Side-chain changes in a nanobody against a PemK/MazF family toxin

The target was a PemK/MazF family toxin from a type II toxin-antitoxin system of Alphaproteobacteria.

Target sequence: MTFEPFDVVVLPFPYSDRLAEKRRPALVVSAAGMGASLERLWVAMITTDRDRRLFGDASIGDPDAAGLPAASIIRASKIATIELTHVVRRAGRLATADQDAARLALKACAGF

Starting nanobody: EVQLVESGGGLVQAGGSLRLSCVASGITLSDNFMAWYRQPPGNERDWVATIDSSDTDYADSVKGRFTVSRDNAKNTLYLQMNSLEPEDTATYYCWDELLGIWGQGTLVTVSS

The site combined basic residues (Lys22, Arg23, Arg24 and Arg89) with nonpolar ones (Val10, Pro25, Pro69 and Ala70), spread over strands and loops. Numbering runs sequentially along each chain, without an antibody scheme. All structures and binding outcomes here were computed, not measured.

The starting nanobody was the first template, the design to which changes were made and against which they were judged. Its CDR3 residues Glu97 and Leu98 both formed backbone hydrogen bonds to the target's Arg89. Its framework residues Tyr37 and Trp102, with Trp95 of CDR3, rested on the target's Pro69, while Glu44 and Asp46 paired with the target's Arg50.

With E97I, L98F and G100Y in trial 1, predicted binding came out weaker than for the template. These CDR3 changes removed Glu97's salt bridge to the target's Arg89 and added two rings nearby. The variant could not be placed reliably, so its contacts gave no explanation.

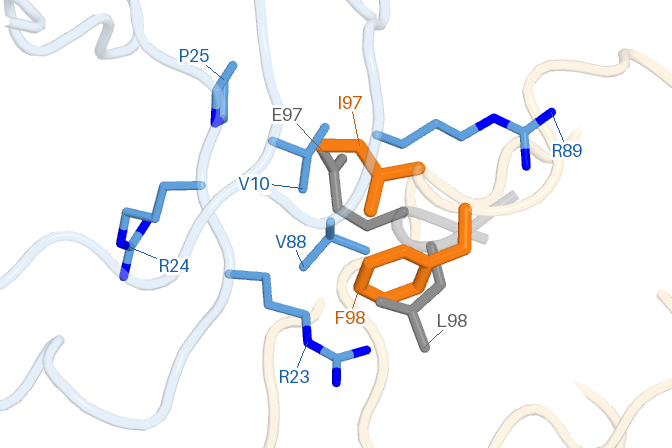
L98F and E97I near the target's Val10, Arg23 and Arg89, with old side chains gray, new ones orange and target residues blue. Here and below, any dashes link polar atoms that lie close in one sampled model; the description keeps to bonds found in a majority of the models.

Trial 2 set the L98E, L99F and G100P variant against the template, and its computed binding was inferior. Leu98 had lain against the target's Arg23, while Leu99 and Gly100 only grazed its Arg89. Proline may have constrained the loop, but no dependable structure emerged to separate the three effects.

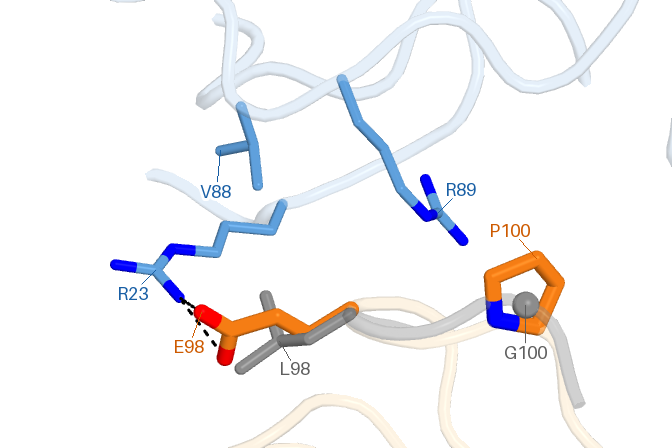
L98E and G100P near the target's Arg23, Val88 and Arg89.

In the F33D, D52A and G100W variant of trial 3, the modelled interaction was weakened. It gave up the CDR1 ring that lay on the target's Arg23 and the CDR2 salt bridge to its Lys22, while adding bulk to CDR3. Its placement was uncertain, and any of these could have mattered.

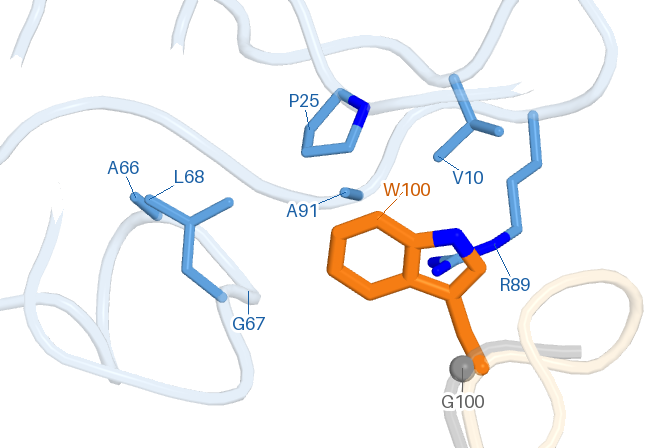
G100W laid onto the template's pose, near the target's Val10, Gly67 and Arg89.

The D55I, W95F and G100Y variant of trial 4 lost predicted affinity. Asp55 in CDR2 had only brushed the target's Leu19 and Lys22, whereas Trp95 had covered its Pro69. A smaller ring might cover proline less well, but the new contacts could not be established.

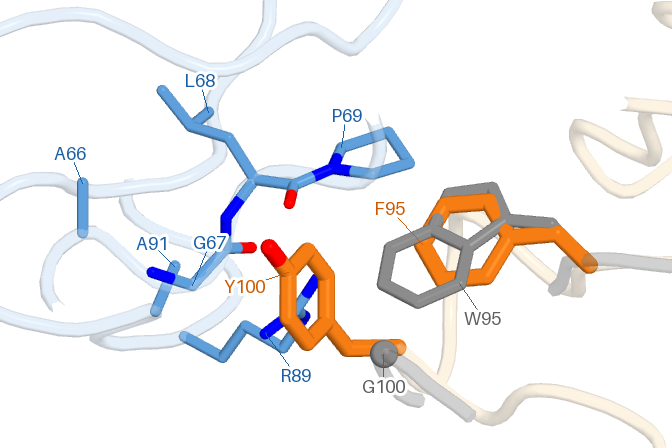
G100Y and W95F laid onto the template's pose, near the target's Gly67, Pro69 and Arg89.

In trial 5, the L98W variant was predicted to engage the target less strongly than the template did. No convincing binding geometry was found, though tryptophan may have been too bulky for leucine's place beside the target's Arg23.

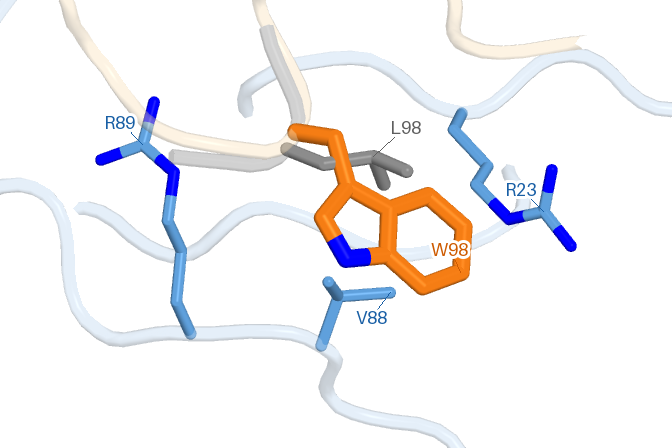
L98W beside the target's Arg23, Val88 and Arg89.

With D52W in trial 6, computed binding came out weaker. Tryptophan could not reproduce the aspartate's salt bridge to the target's Lys22. Lost charge or added size could have been responsible, since the complex was too uncertain to tell.

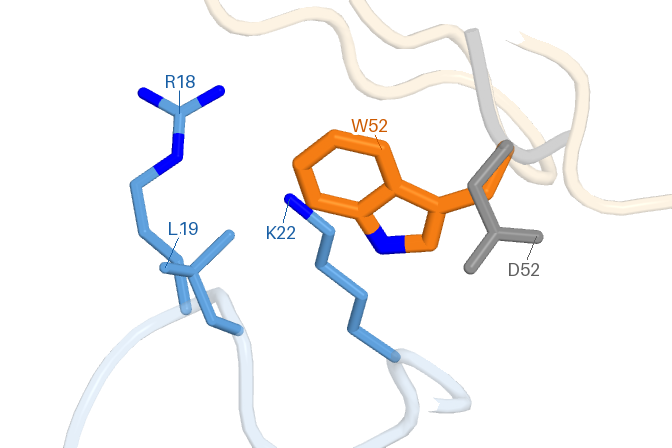
D52W near the target's Arg18, Leu19 and Lys22.

Trial 7 compared L98V with the template, and predicted binding was indistinguishable. Valine kept both the packing on the target's Arg23 and the backbone hydrogen bond to its Arg89, so a smaller side chain appeared sufficient. The binder's Glu44 lost its salt bridge to the target's Arg50 without evident cost. The template was retained.

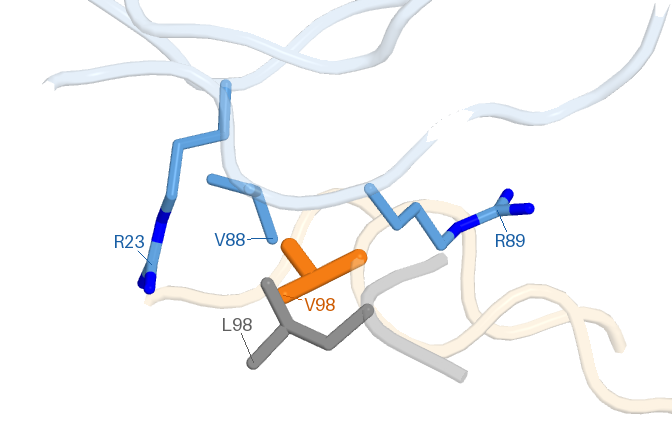
L98V beside the target's Arg23, Val88 and Arg89.

In the F33W, D52Y and E97R variant of trial 8, the computed interaction was weakened. Two acids that had paired with the target's Lys22 and Arg89 were gone, and a positive charge was introduced near a basic surface. Repulsion was plausible, but there was no trustworthy structure to confirm it.

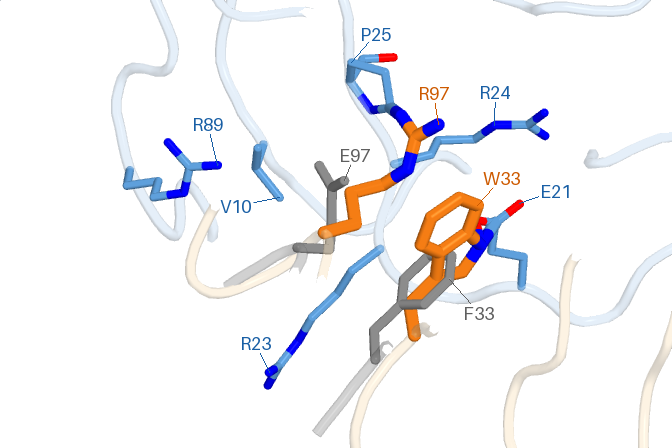
E97R and F33W near the target's Val10, Arg23 and Arg89.

The L29I and D52E variant of trial 9 kept its predicted affinity. Position 29 in CDR1 made no steady contact with either side chain. The longer Glu52 lay along the target's Lys22 and formed its salt bridge with Arg24 instead, suggesting that an acid here could switch partners. The binder's Glu44 again lost its pairing, and neither change was carried forward.

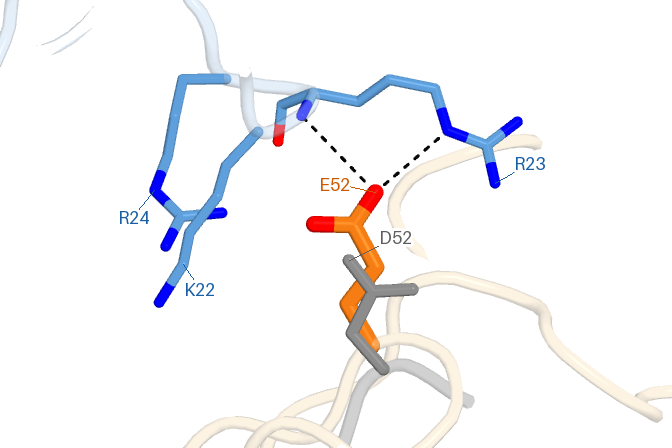
D52E near the target's Lys22, Arg23 and Arg24.

In trial 10, the D55K variant engaged the target less strongly in the model. Although Asp55 had made only glancing contact, reversing its charge near the target's Lys22 may have caused repulsion. The variant's position on the target remained unresolved.

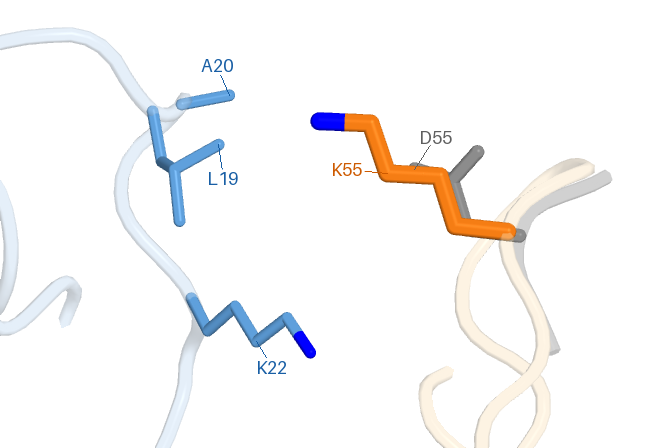
D55K near the target's Leu19, Ala20 and Lys22.

With D55R, E97S and L98R in trial 11, predicted binding came out weaker. The changes removed two acids, including the partner of the target's Arg89, and added arginines where the binder had met the target's Lys22 and Arg23. Like charges may have clashed, though no reliable contacts were obtained.

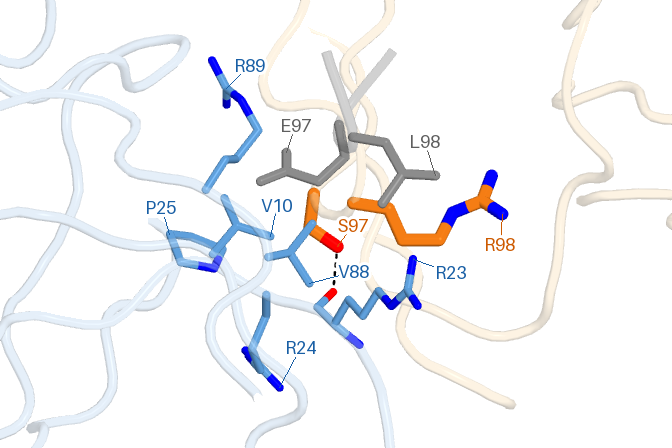
E97S and L98R near the target's Val10, Arg23 and Arg89.

Trial 12 set L98F alone against the template, and its computed binding was inferior. Like tryptophan, phenylalanine gave no credible complex, suggesting that rings fitted poorly in leucine's place against the target's Arg23. This change alone might have accounted for trial 1.

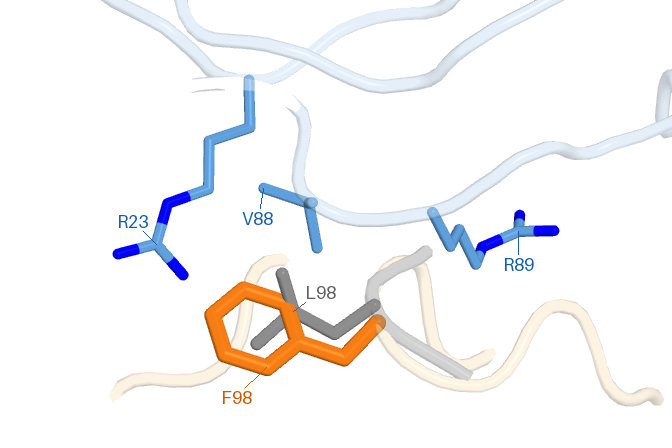
L98F laid onto the template's pose, beside the target's Arg23, Val88 and Arg89.

In the F33I variant of trial 13, the predicted interaction was preserved. Isoleucine lay against the target's Arg23 as phenylalanine had, so that contact did not appear to require a ring. The change was not adopted.

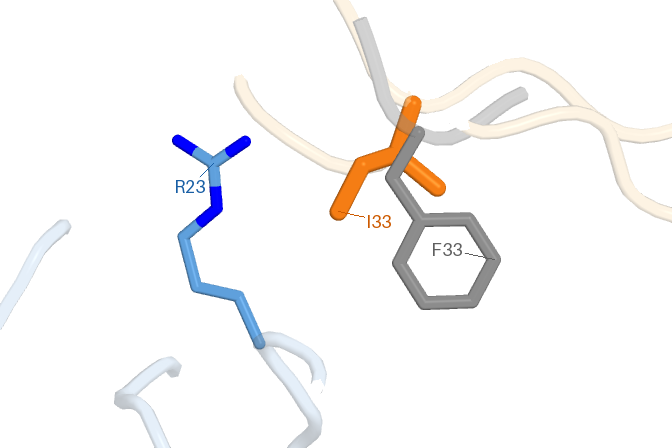
F33I beside the target's Arg23.

The L99Q variant of trial 14 kept its computed affinity. Leucine and glutamine alike only skimmed the target's Arg89, as would fit a position at the edge of the interface. The template stayed the same.

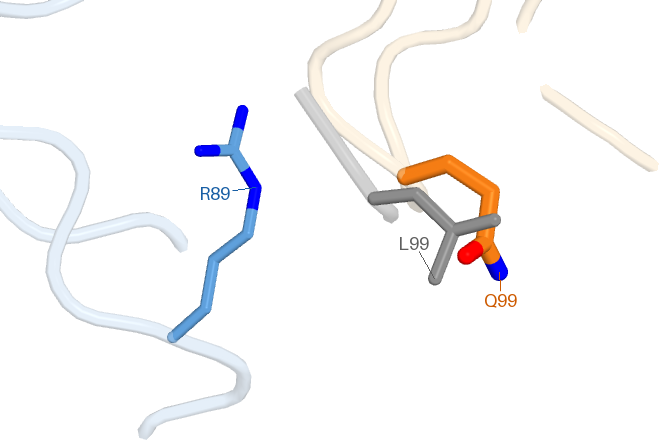
L99Q near the target's Arg89.

In trial 15, the E97F variant was predicted to engage the target less strongly. Glu97 had supplied packing on the target's Val10 as well as the salt bridge to its Arg89. With no settled structure, the lost charge could not be distinguished from a poor fit of the ring.

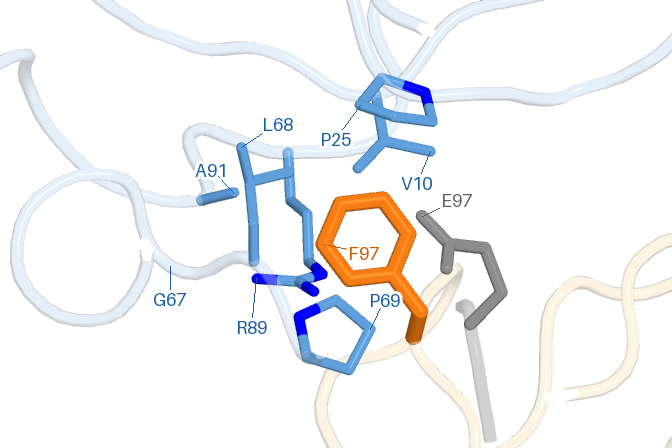
E97F near the target's Val10, Pro25 and Arg89.

With L98D in trial 16, predicted binding came out stronger than for the template. Aspartate replaced nonpolar packing on the target's Arg23 with a salt bridge, although the backbone hydrogen bond to its Arg89 was no longer seen. A compact acid apparently suited this spot. Glutamate in trial 2 may have been too long, or been undermined by the accompanying changes. The L98D variant became the template.

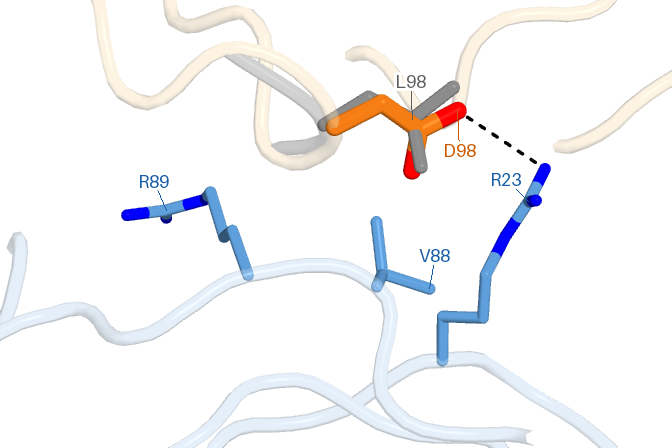
L98D beside the target's Arg23, Val88 and Arg89.

Trial 17 set the N32H, D57E and E97L variant against this template, and its computed binding was superior. Leu97 gave up the salt bridge to the target's Arg89 but kept the backbone hydrogen bond, and its packing spread from the target's Val10 to Arg23, Arg24 and Pro25. His32 in CDR1 and Glu57 in CDR2 made new, light contacts with the target's Arg23 and Lys22, respectively. The gain came even though the binder's Asp60 drew near the target's like-charged Asp51. Broader packing was a plausible cause, but no change was isolated. All three entered the template.

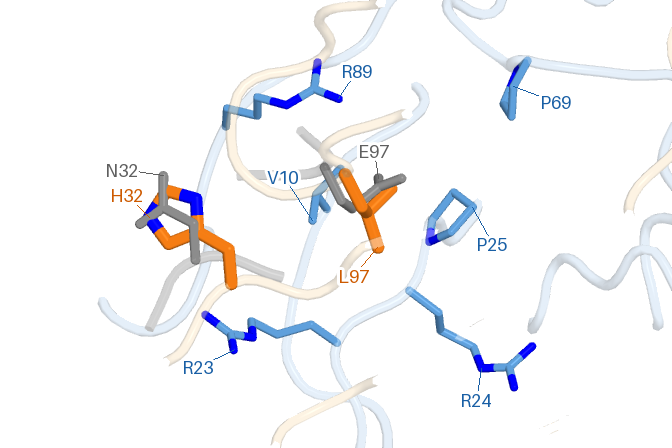
E97L and N32H near the target's Val10, Arg23, Pro25 and Arg89.

In the L29I and F33Q variant of trial 18, the predicted interaction was greatly strengthened. Where phenylalanine had packed on the target's Arg23, glutamine formed a hydrogen bond to that residue's backbone. Position 29 still made no steady contact, so the new bond was the likelier cause, although an indirect effect of Ile29 on the loop could not be excluded. Both changes were carried forward.

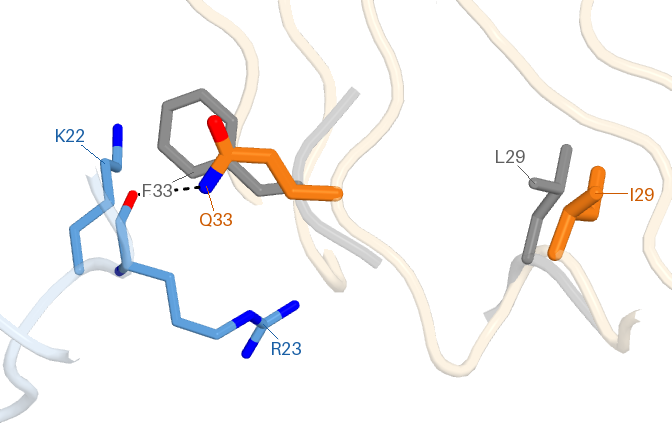
F33Q and L29I, shown with the target's Lys22 and Arg23.

The T56L and L99Q variant of trial 19 kept its predicted affinity. Position 56 in CDR2 had no lasting target contact before or after, and Gln99, like leucine, only grazed the target's Arg89. Neither change was retained.

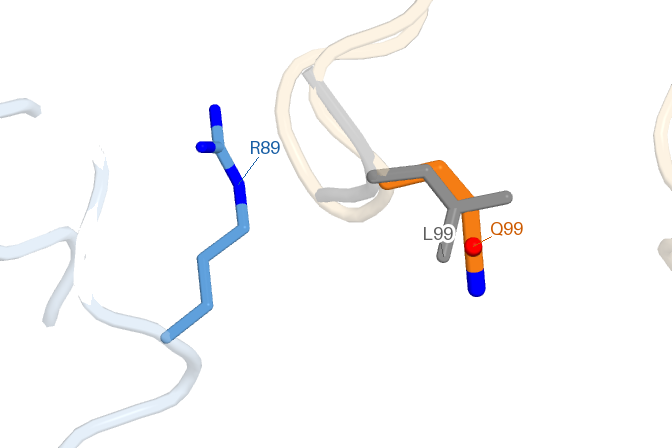
L99Q near the target's Arg89.

The best design was therefore that of trial 18, carrying L29I, N32H, F33Q, D57E, E97L and L98D. Its predicted binding was far stronger than the starting nanobody's, though the modelled interface was only moderately certain.

Final nanobody: EVQLVESGGGLVQAGGSLRLSCVASGITISDHQMAWYRQPPGNERDWVATIDSSDTEYADSVKGRFTVSRDNAKNTLYLQMNSLEPEDTATYYCWDLDLGIWGQGTLVTVSS

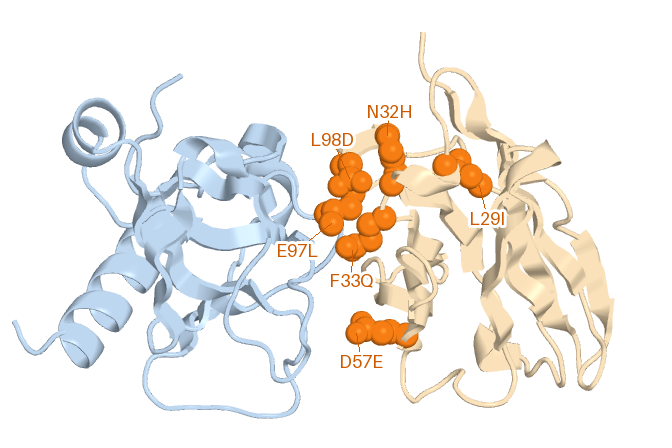
The whole final complex, with the target pale blue, the binder pale orange and side chains that differ from the start as orange spheres.

The predictions favored a binder that surrounded the target's Arg23, with glutamine at 33 bonding to its backbone and aspartates at 52 and 98 pairing with its charge. In the final model, the binder's Glu57 paired with the target's Lys22, and its Leu97 covered the target's Val10, Arg23 and Pro25. Binder positions 97 and 98 both made backbone hydrogen bonds to the target's Arg89. The binder's Tyr37, Trp95 and Trp102 provided aromatic packing on the target's Pro69, whose backbone bonded to the binder's Arg45, though none of these was varied alone.

The predictions disfavored large rings at binder positions 52, 97 and 98 and a positive charge at 55. Replacing Gly100 always accompanied weaker predicted binding, but only in combination with other changes, while position 99 tolerated glutamine. Overall, they favored acids facing the target's Lys22 and Arg23, a hydrogen-bonding amide at 33, and a medium-sized aliphatic side chain at 97.